The target is the dihydrolipoyllysine-residue acetyltransferase component of a bacterial pyruvate dehydrogenase complex.

Target sequence, possibly a single domain: MMVTVKLPKLGELAEMAVLLEWRCAPGDVVVEGQALAEMETDKVTTDLPSPVAGKVVELLAGIDDEMTVGDPLLRIDTA

Starting antibody Fv, with heavy (H:) and light (L:) chains each numbered sequentially: VH: QVQLKQSGPGLVQPSQSLSITCTVSGFSLTKFQIHWVRQSPGKGLEWLGVIWKKGSKEYNTPFTSRLSINKDNSKSQVFFKMNSLQSNDTAIYYCARNDDDDYDIMLYWGQGTLVTVSA VL: DILLTQSPVILSVSPGERVSFSCRASQSVSNYLHWYQQRTNGSPRLLIKYASTLVDGIPSRFSGSGSGTDFTLSINSVESEDIADYYCQQVLSEVLTFGAGTKLELK

Computed backbone of the complex, before any changes:
């Protein structure tokens, strides 16, 4: 099944985040909970965890993109 | 205070197009996404698609060739258009909004628009 | 698409009884499963988000449990206002899907 990973709420008051670095690439096999990207909010830097195990298909955001909750980040195929 | 109001019921001839306007109040379309769901006796609740706060769209696979969702943020309106209707497209059509914290829930719903496609 | 199978199709209970609704997913959806209530002539109403989190304003007699493929909605003491159809929804896949519903009725 195809899963679009979207920016979750990274902190109680965090309304936006900046994508600092990808920790995966298209073709990589990832596990649930694996750090996929490094995100920066106005308060902290934190990792984006994968919601599923699968193969990374496509990255949808670029380094330094400003993002808000629900913005698409990448696609994972769980098949 | 959050409200989603849909244009009224419709009778549509086979092969014609359906247009529904979802007019929102109490929030900005620049900060929330709007989902579209229909409910029919044959298929129950069926997710049709979403327009994201930044304007990109995702459609359920069977509808990609005939569904178009657009919006006008300044008028607080979301426009649902579906082409080539057949009798099995008879359903109640809903628009729905997510929550502040949870982008993947449907917390606030429109009243529904009954669409009947004549045989 | 992820198939959600709800059982039973109809639950008939007396007021005050405990009732449970089953939803089974064709593949794991982790905790990305929501529950809705729909009364006659009403729009769907979100009850439970992420399998077990009660939505603000929903009575505490509603609860949810499960993860992966097997999920349960429970009402610990049914009231007459709970007469409705109940639907599960998964939101993990790009294509969102609903179960076919369970109708709750009074004996």

Every structure and change in binding described here is a computational prediction, and none has been confirmed by measurement.

## Variant 1: H:W52Y

The first swap replaces H:Trp52, a CDR-H2 residue resting against target Lys6, with tyrosine. Binding to the target under H:W52Y is predicted to improve, and this variant becomes the baseline, the best design so far.

Tyrosine keeps the Lys6 contact and also meets target Pro72. Nearby, H:Lys54 gains a hydrogen bond to the backbone of target Glu66, and H:Glu58 gains one to target Thr4. In exchange, L:Tyr32 loses target Pro51 and L:Glu94 loses target Val3. The smaller ring may let CDR-H2 settle more snugly.

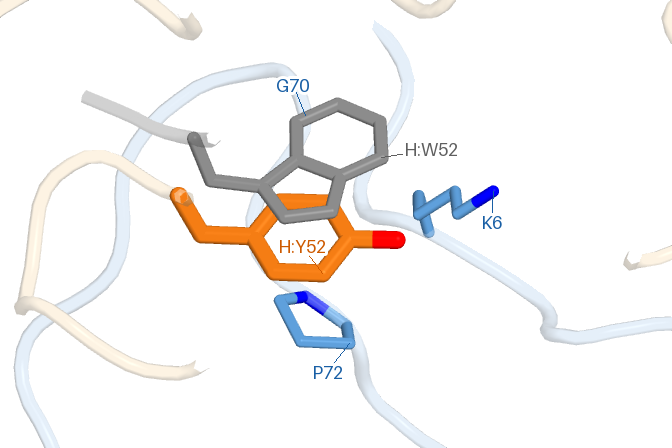
H:W52Y beside target Lys6, Gly70 and Pro72, with the old side chain in gray, the new one in orange and target residues in blue. These views use one predicted model apiece and draw its polar contacts as dashes; only those that persist from model to model count as bonds in the text.

## Variant 2: H:K53R

Next door, H:Lys53 hydrogen-bonds to target Thr68 and the backbone of target Val69. Given H:K53R, the model expects improved binding, so the swap joins the baseline.

Arginine gives up the Val69 bond but keeps the one to Thr68. It also lies against target Thr68 and Asp71, forming a salt bridge with the latter. Both side chains are positive, so the gain probably comes from arginine's broad guanidinium group, which can span a hydroxyl and a carboxylate.

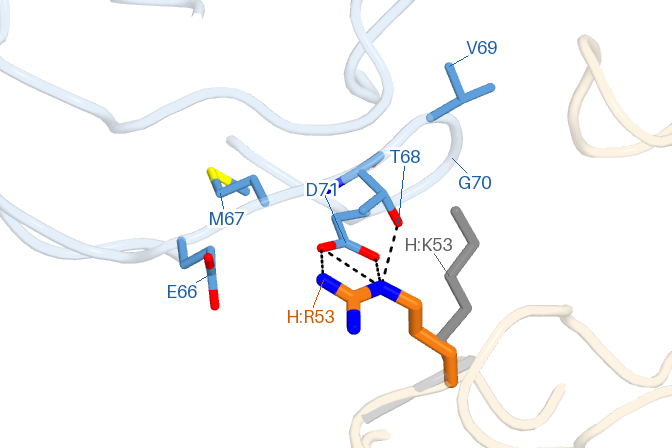
H:K53R alongside the target stretch from Glu66 to Asp71.

## Variant 3: L:L92Q

In CDR-L3, L:Leu92 nestles against target Met1, Val3 and Val52. Variant L:L92Q behaves in the model as a compromised binder and is set aside.

Glutamine retains only the Met1 contact. This target patch is hydrophobic, and a polar amide is likely a poor substitute for leucine's branched hydrocarbon tip.

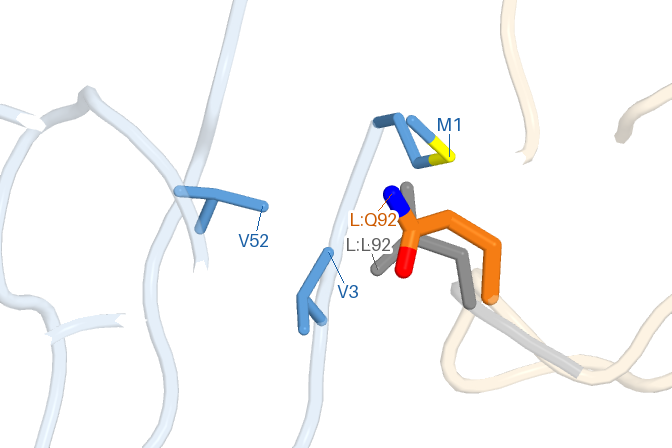
L:L92Q with target Met1, Val3 and Val52.

## Variant 4: L:S93L

The neighboring L:Ser93 touches target Met1, and here it becomes leucine. Predicted binding under L:S93L is severely impaired.

The new leucine still touches Met1, but L:Leu92 loses its hold on target Met1, Val3 and Val52. A hydrophobic side chain might seem a natural partner for methionine, yet this one appears to dislodge a well-placed neighbor. Serine stays.

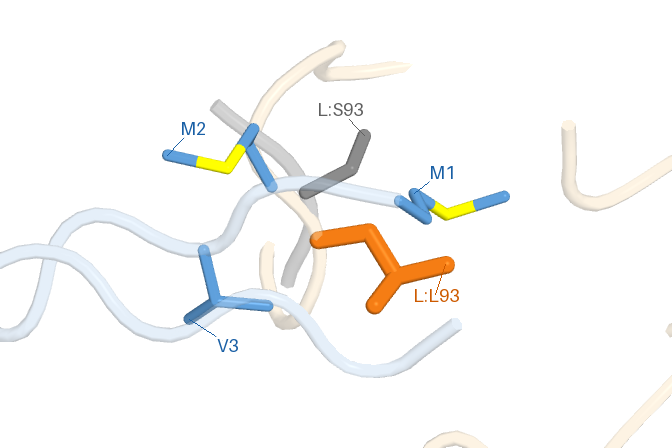
L:S93L next to target Met1, Met2 and Val3.

## Variant 5: L:L54S

L:Leu54 sits in CDR-L2 and makes no lasting contact with the target. Given L:L54S, the model expects essentially unaltered binding.

Serine does not engage the target either, which probably explains why the change in size and polarity matters so little. The baseline keeps leucine.

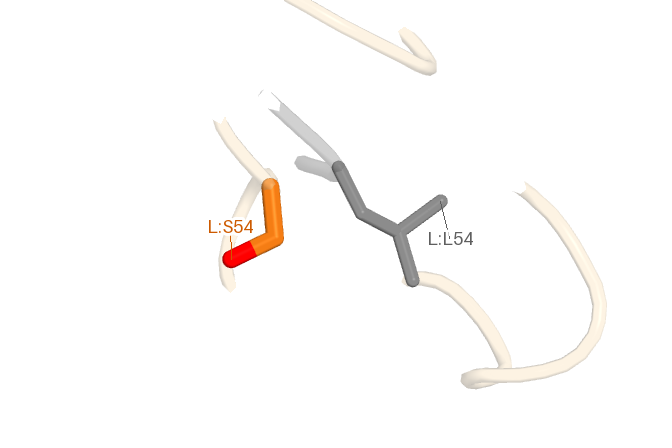
L:L54S, with no target residue near enough to show.

## Variant 6: H:D104Y

In the baseline, H:Asp104 of CDR-H3 lies against target Lys6 and forms a salt bridge with it. Variant H:D104Y is modelled as a heavily compromised binder and is dropped.

Tyrosine finds no stable partner on the target. Its neighbor H:Tyr103 picks up a hydrogen bond to the Lys6 backbone and a contact with target Leu7, but these apparently cannot replace the lost charge pair.

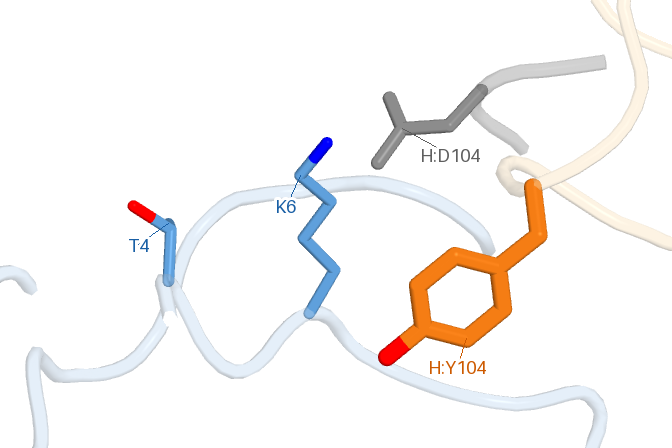
H:D104Y near target Thr4 and Lys6.

## Variant 7: H:F32Y and H:E58L

Two swaps arrive together. H:Phe32 in CDR-H1, which has no regular target contact, becomes tyrosine, while H:Glu58 in CDR-H2, hydrogen-bonded to target Thr4, becomes leucine. Binding under the pair is predicted to improve, and both enter the baseline.

H:Tyr32 stays out of steady contact, and H:Leu58 only grazes Thr4, with the hydrogen bond gone. The contacts do not explain the gain, and neither swap can be credited alone.

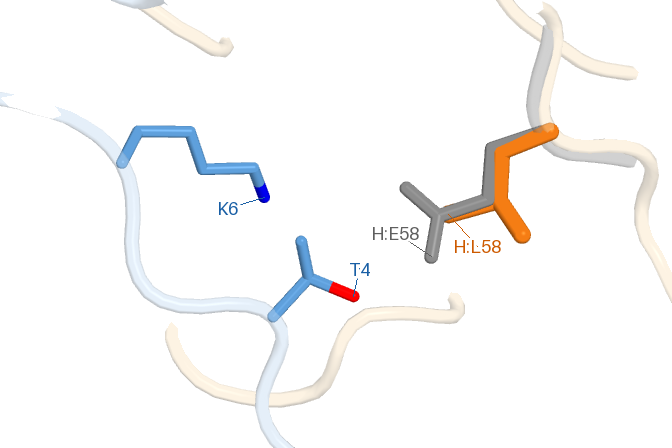
H:E58L with target Thr4 and Lys6.

## Variant 8: H:Y52L and H:R53E

H:Tyr52 rests on target Lys6 and Pro72, while H:Arg53 engages target Thr68 and Asp71. Given H:Y52L and H:R53E together, the model expects greatly diminished binding, so neither is kept.

Leucine merely brushes target Gly70 and Pro72, and glutamate puts a negative charge close to Asp71. Lost packing and charge repulsion are both plausible causes, but this variant cannot separate them.

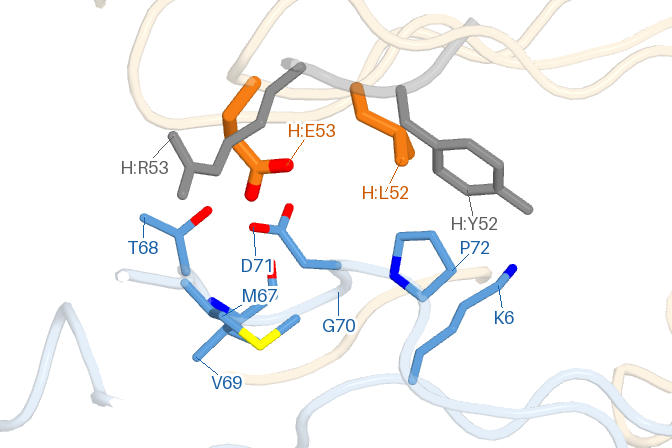
H:Y52L and H:R53E facing target Lys6 and the stretch from Met67 to Pro72.

## Variant 9: H:R53I

This time H:Arg53 changes alone, from a side chain that hydrogen-bonds to target Thr68 and salt-bridges to target Asp71 into isoleucine. Variant H:R53I behaves as a weaker binder in the prediction.

Isoleucine still leans on Thr68, but its side chain can form neither polar interaction. Simply filling the space seems insufficient at this polar, acidic spot, and arginine stays.

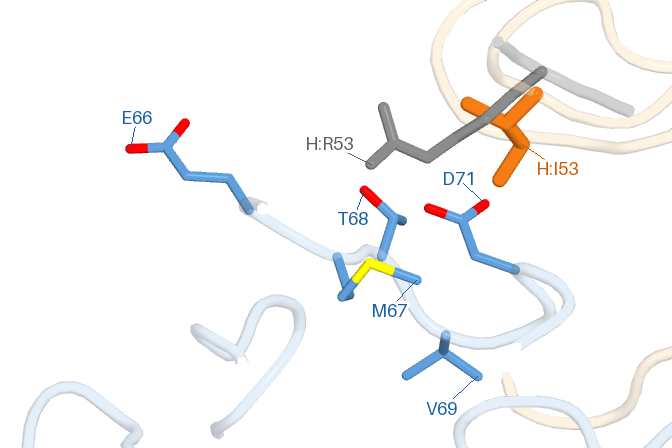
H:R53I with target residues including Thr68, Val69 and Asp71.

## Variant 10: L:S93E

L:Ser93, in contact with target Met1, now becomes glutamate. Binding under L:S93E is predicted to be roughly preserved.

Glutamate touches Met1 as serine does, and L:Leu92 keeps its contacts. Size alone therefore seems not to be the trouble with leucine at L:93, since a long, flexible, polar side chain is tolerated. With no clear gain, the baseline retains serine.

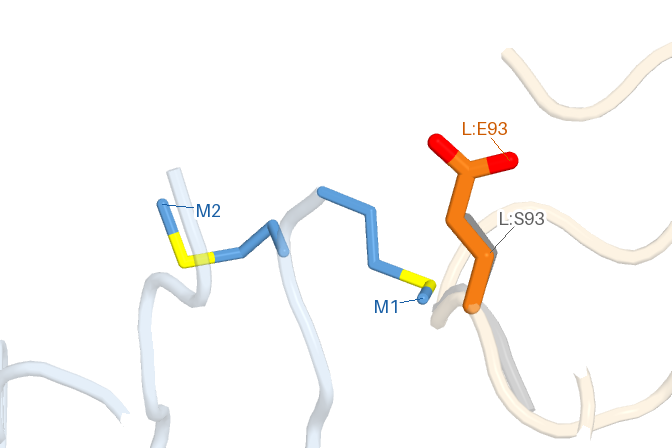
L:S93E beside target Met1 and Met2.

## Variant 11: L:L92V

This swap shortens L:Leu92, which covers target Met1, Val3 and Val52, to valine. Given L:L92V, the model expects sharply diminished binding, and leucine remains.

Valine reaches only Met1. Elsewhere, H:Tyr103 gains target Val69 and L:Glu94 gains target Val3, while H:Lys54 loses its salt bridge to target Asp71, suggesting a shift across the interface. Taken with the glutamine result, this implies that L:92 needs both hydrophobic character and reach.

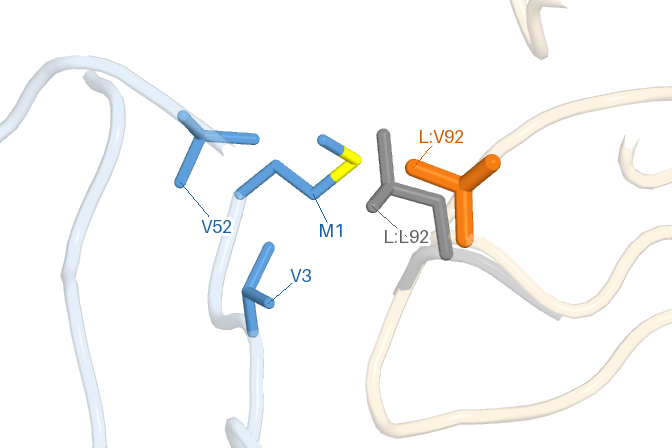
L:L92V against target Met1, Val3 and Val52.

## Variant 12: L:S93T

Threonine adds just a methyl group to L:Ser93, which sits against target Met1. Variant L:S93T is modelled as a compromised binder and is not carried forward.

The Met1 contact survives, but L:Leu92 loses target Met1 and Val3, a milder echo of L:S93L. Threonine and leucine both branch closer to the backbone than glutamate does, so crowding there may be what unsettles the loop.

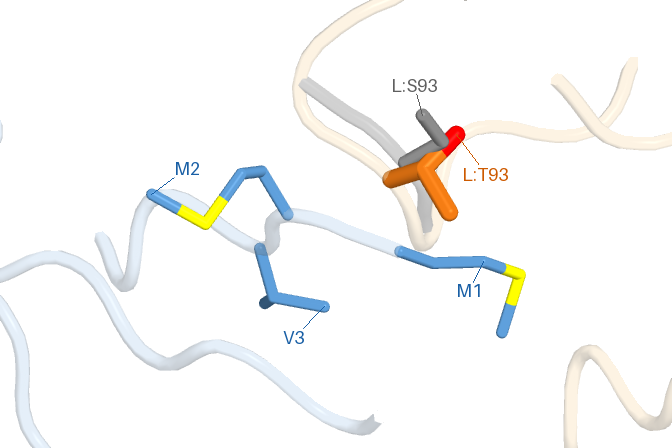
L:S93T with target Met1, Met2 and Val3.

## Variant 13: H:Y103F and L:S28W

H:Tyr103 in CDR-H3 lies against target Lys6 and Gly70, and L:Ser28 in CDR-L1 just skims target Met1. Under H:Y103F and L:S28W, predicted binding is about the same, and the baseline is unchanged.

Phenylalanine keeps the tyrosine's contacts, while tryptophan makes only glancing contact with target Met1, Glu32, Pro51 and Val52. The hydroxyl at H:103 looks dispensable, although opposing effects of the two swaps cannot be excluded.

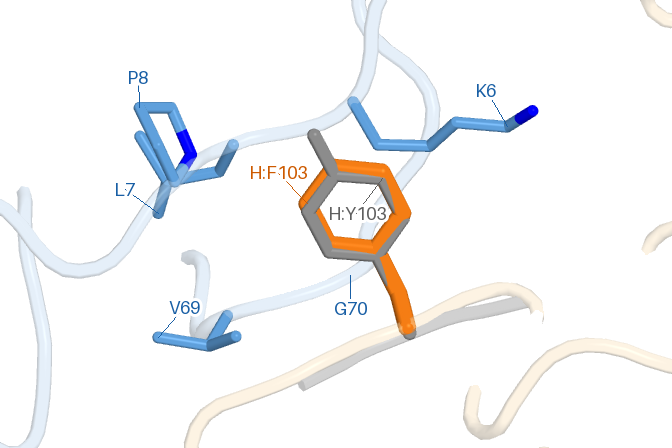
H:Y103F among target Lys6, Leu7, Pro8, Val69 and Gly70.

## Variant 14: H:Q33D

H:Gln33 in CDR-H1 has only a faint contact with target Gly70. Given H:Q33D, the model expects much weaker binding, so glutamine stays.

Aspartate makes no steady contact itself, but CDR-H2 changes: H:Tyr52 loses target Pro72, and H:Arg53 leaves target Thr68 and bonds to the backbone of target Val69. L:Tyr32 also regains target Pro51. A new negative charge near the target's Asp71 loop may disturb how CDR-H2 sits, so even a peripheral residue can matter through its neighbors.

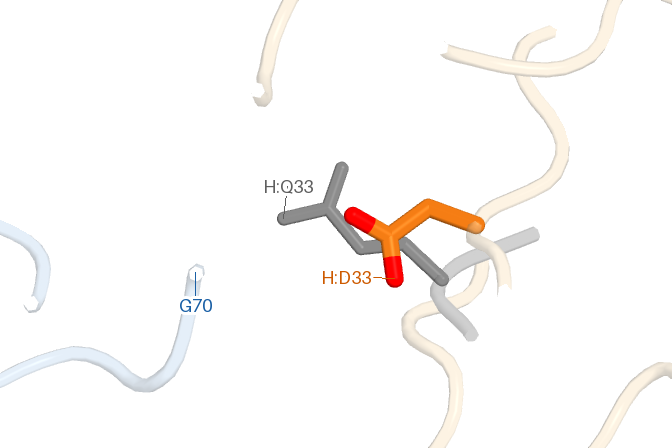
H:Q33D near target Gly70.

## Variant 15: H:Y103T and L:L92V

Here threonine replaces H:Tyr103, which contacts target Lys6 and Gly70, and valine replaces L:Leu92 on target Met1, Val3 and Val52. The variant behaves in the model as a severely compromised binder and is discarded.

Threonine keeps only Gly70, and valine scarcely reaches Met1 and Val3. L:Glu94 gains target Val3, but H:Lys54 loses its salt bridge to target Asp71 and H:Asp101 no longer packs against target Lys9. Since L:L92V alone already brings a large predicted loss, the cost of removing the ring is unclear.

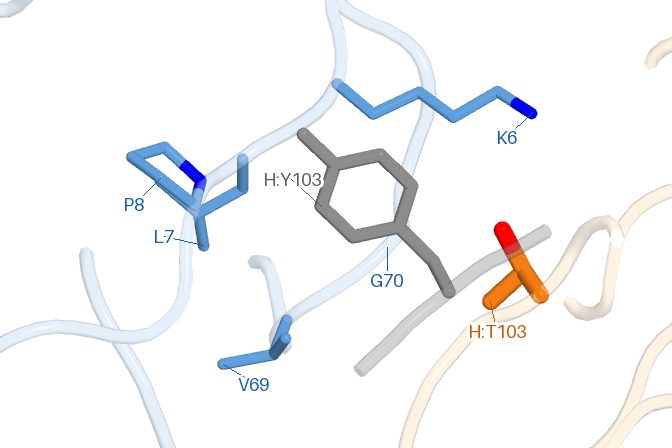
H:Y103T with target Lys6, Leu7, Pro8, Val69 and Gly70.

## Variant 16: H:D101E and L:E94Q

H:Asp101 in CDR-H3 forms a salt bridge with target Lys9. L:Glu94 in CDR-L3 pairs backbone to backbone with target Met2, hydrogen-bonds to target Thr4, packs against both and salt-bridges to target Arg75. Binding under H:D101E and L:E94Q is predicted to be strongly impaired, and neither swap is kept.

H:Glu101 preserves the Lys9 bridge. L:Gln94 keeps the hydrogen bonds, but loses the Thr4 packing and meets Arg75 with only a hydrogen bond. Meanwhile, H:Lys54 loses its bridge to target Asp71, and H:Arg53 gains a bond to the backbone of target Glu66. The missing charge at L:94 is a plausible cause, though the longer side chain at H:101 could also contribute.

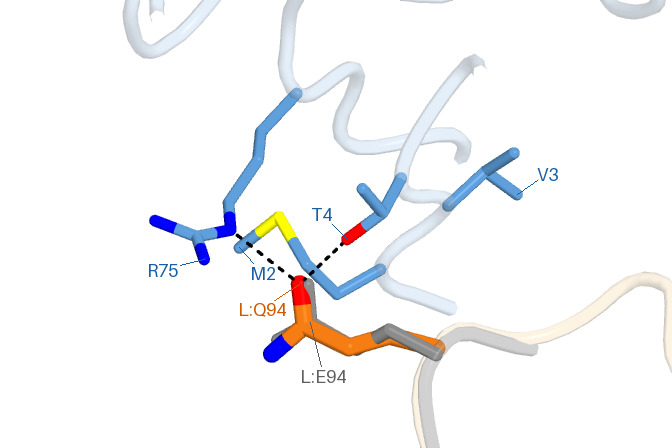
L:E94Q beside target Met2, Val3, Thr4 and Arg75.

## Variant 17: H:Y52L

H:Tyr52, resting on target Lys6 and Pro72, becomes leucine with H:Arg53 left in place. Given H:Y52L alone, the model expects greatly diminished binding.

Leucine holds Pro72 but loses Lys6. Both tryptophan and tyrosine reach that lysine, suggesting that a flat aromatic ring suits its long side chain. This swap is thus enough for a large predicted loss without H:R53E, and tyrosine stays.

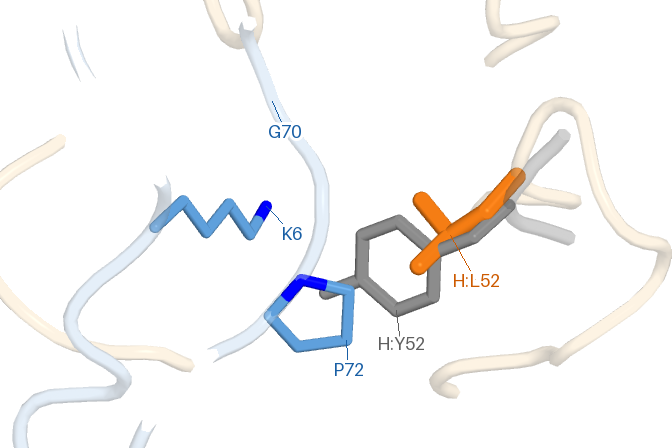
H:Y52L with target Lys6, Gly70 and Pro72.

## Variant 18: H:D104Y

H:Asp104, still salt-bridged to target Lys6, again becomes tyrosine, now in a baseline carrying H:F32Y and H:E58L. The variant is modelled as a compromised binder, though less severely than before, and is not adopted.

Tyrosine now brushes target Thr4 and Lys6 but offers no negative charge. The loss in both backgrounds suggests that the salt bridge is worth more here than added bulk.

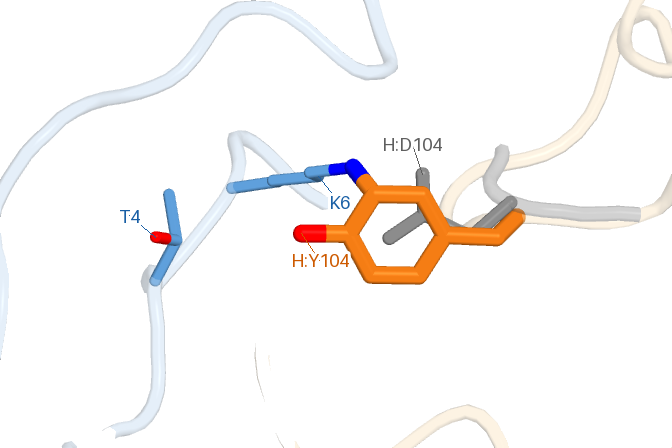
H:D104Y beside target Thr4 and Lys6.

## The overall best design

The best design is variant 7, which carries H:F32Y, H:W52Y, H:K53R and H:E58L with the light chain unchanged. It is predicted to bind far better than the starting Fv, and its interface is modelled with confidence.

Final sequence: VH: QVQLKQSGPGLVQPSQSLSITCTVSGFSLTKYQIHWVRQSPGKGLEWLGVIYRKGSKLYNTPFTSRLSINKDNSKSQVFFKMNSLQSNDTAIYYCARNDDDDYDIMLYWGQGTLVTVSA VL: DILLTQSPVILSVSPGERVSFSCRASQSVSNYLHWYQQRTNGSPRLLIKYASTLVDGIPSRFSGSGSGTDFTLSINSVESEDIADYYCQQVLSEVLTFGAGTKLELK

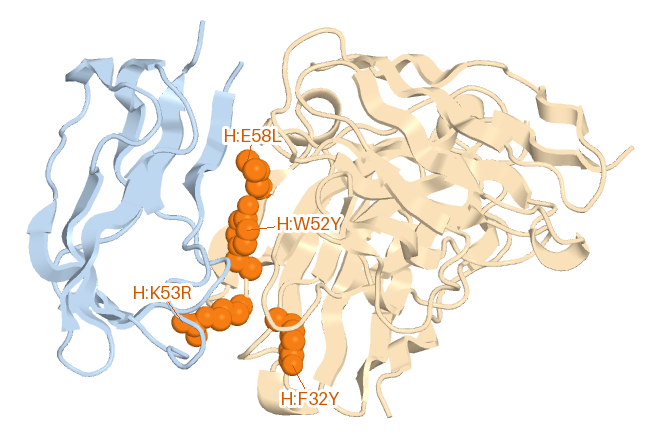
The whole final complex, with the target in pale blue, the binder in pale orange and side chains that differ from the start as orange spheres.

## What this target wants

In CDR-H2, the predictions favor an aromatic ring followed by positive charges. Tyrosine is the best residue tried at H:52, spanning target Lys6 and Pro72. Arginine at H:53 links target Thr68 and Asp71, and H:Lys54 pairs with that same aspartate.

The target's basic residues are met by acidic ones: H:Asp104 at Lys6, H:Asp101 at Lys9 and L:Glu94 at Arg75, though only H:104 is tested alone. At H:103, either tyrosine or phenylalanine appears able to cover target Lys6 and Gly70. The hydrophobic patch of target Met1, Val3 and Val52 favors leucine at L:92, with a neighbor at L:93, such as serine or glutamate, that leaves it undisturbed.

The predictions argue against a shorter or polar side chain at L:92, leucine or threonine at L:93, and aspartate at H:33. They also disfavor giving up the ring at H:52, or trading the charges at H:53 and H:104 for uncharged bulk.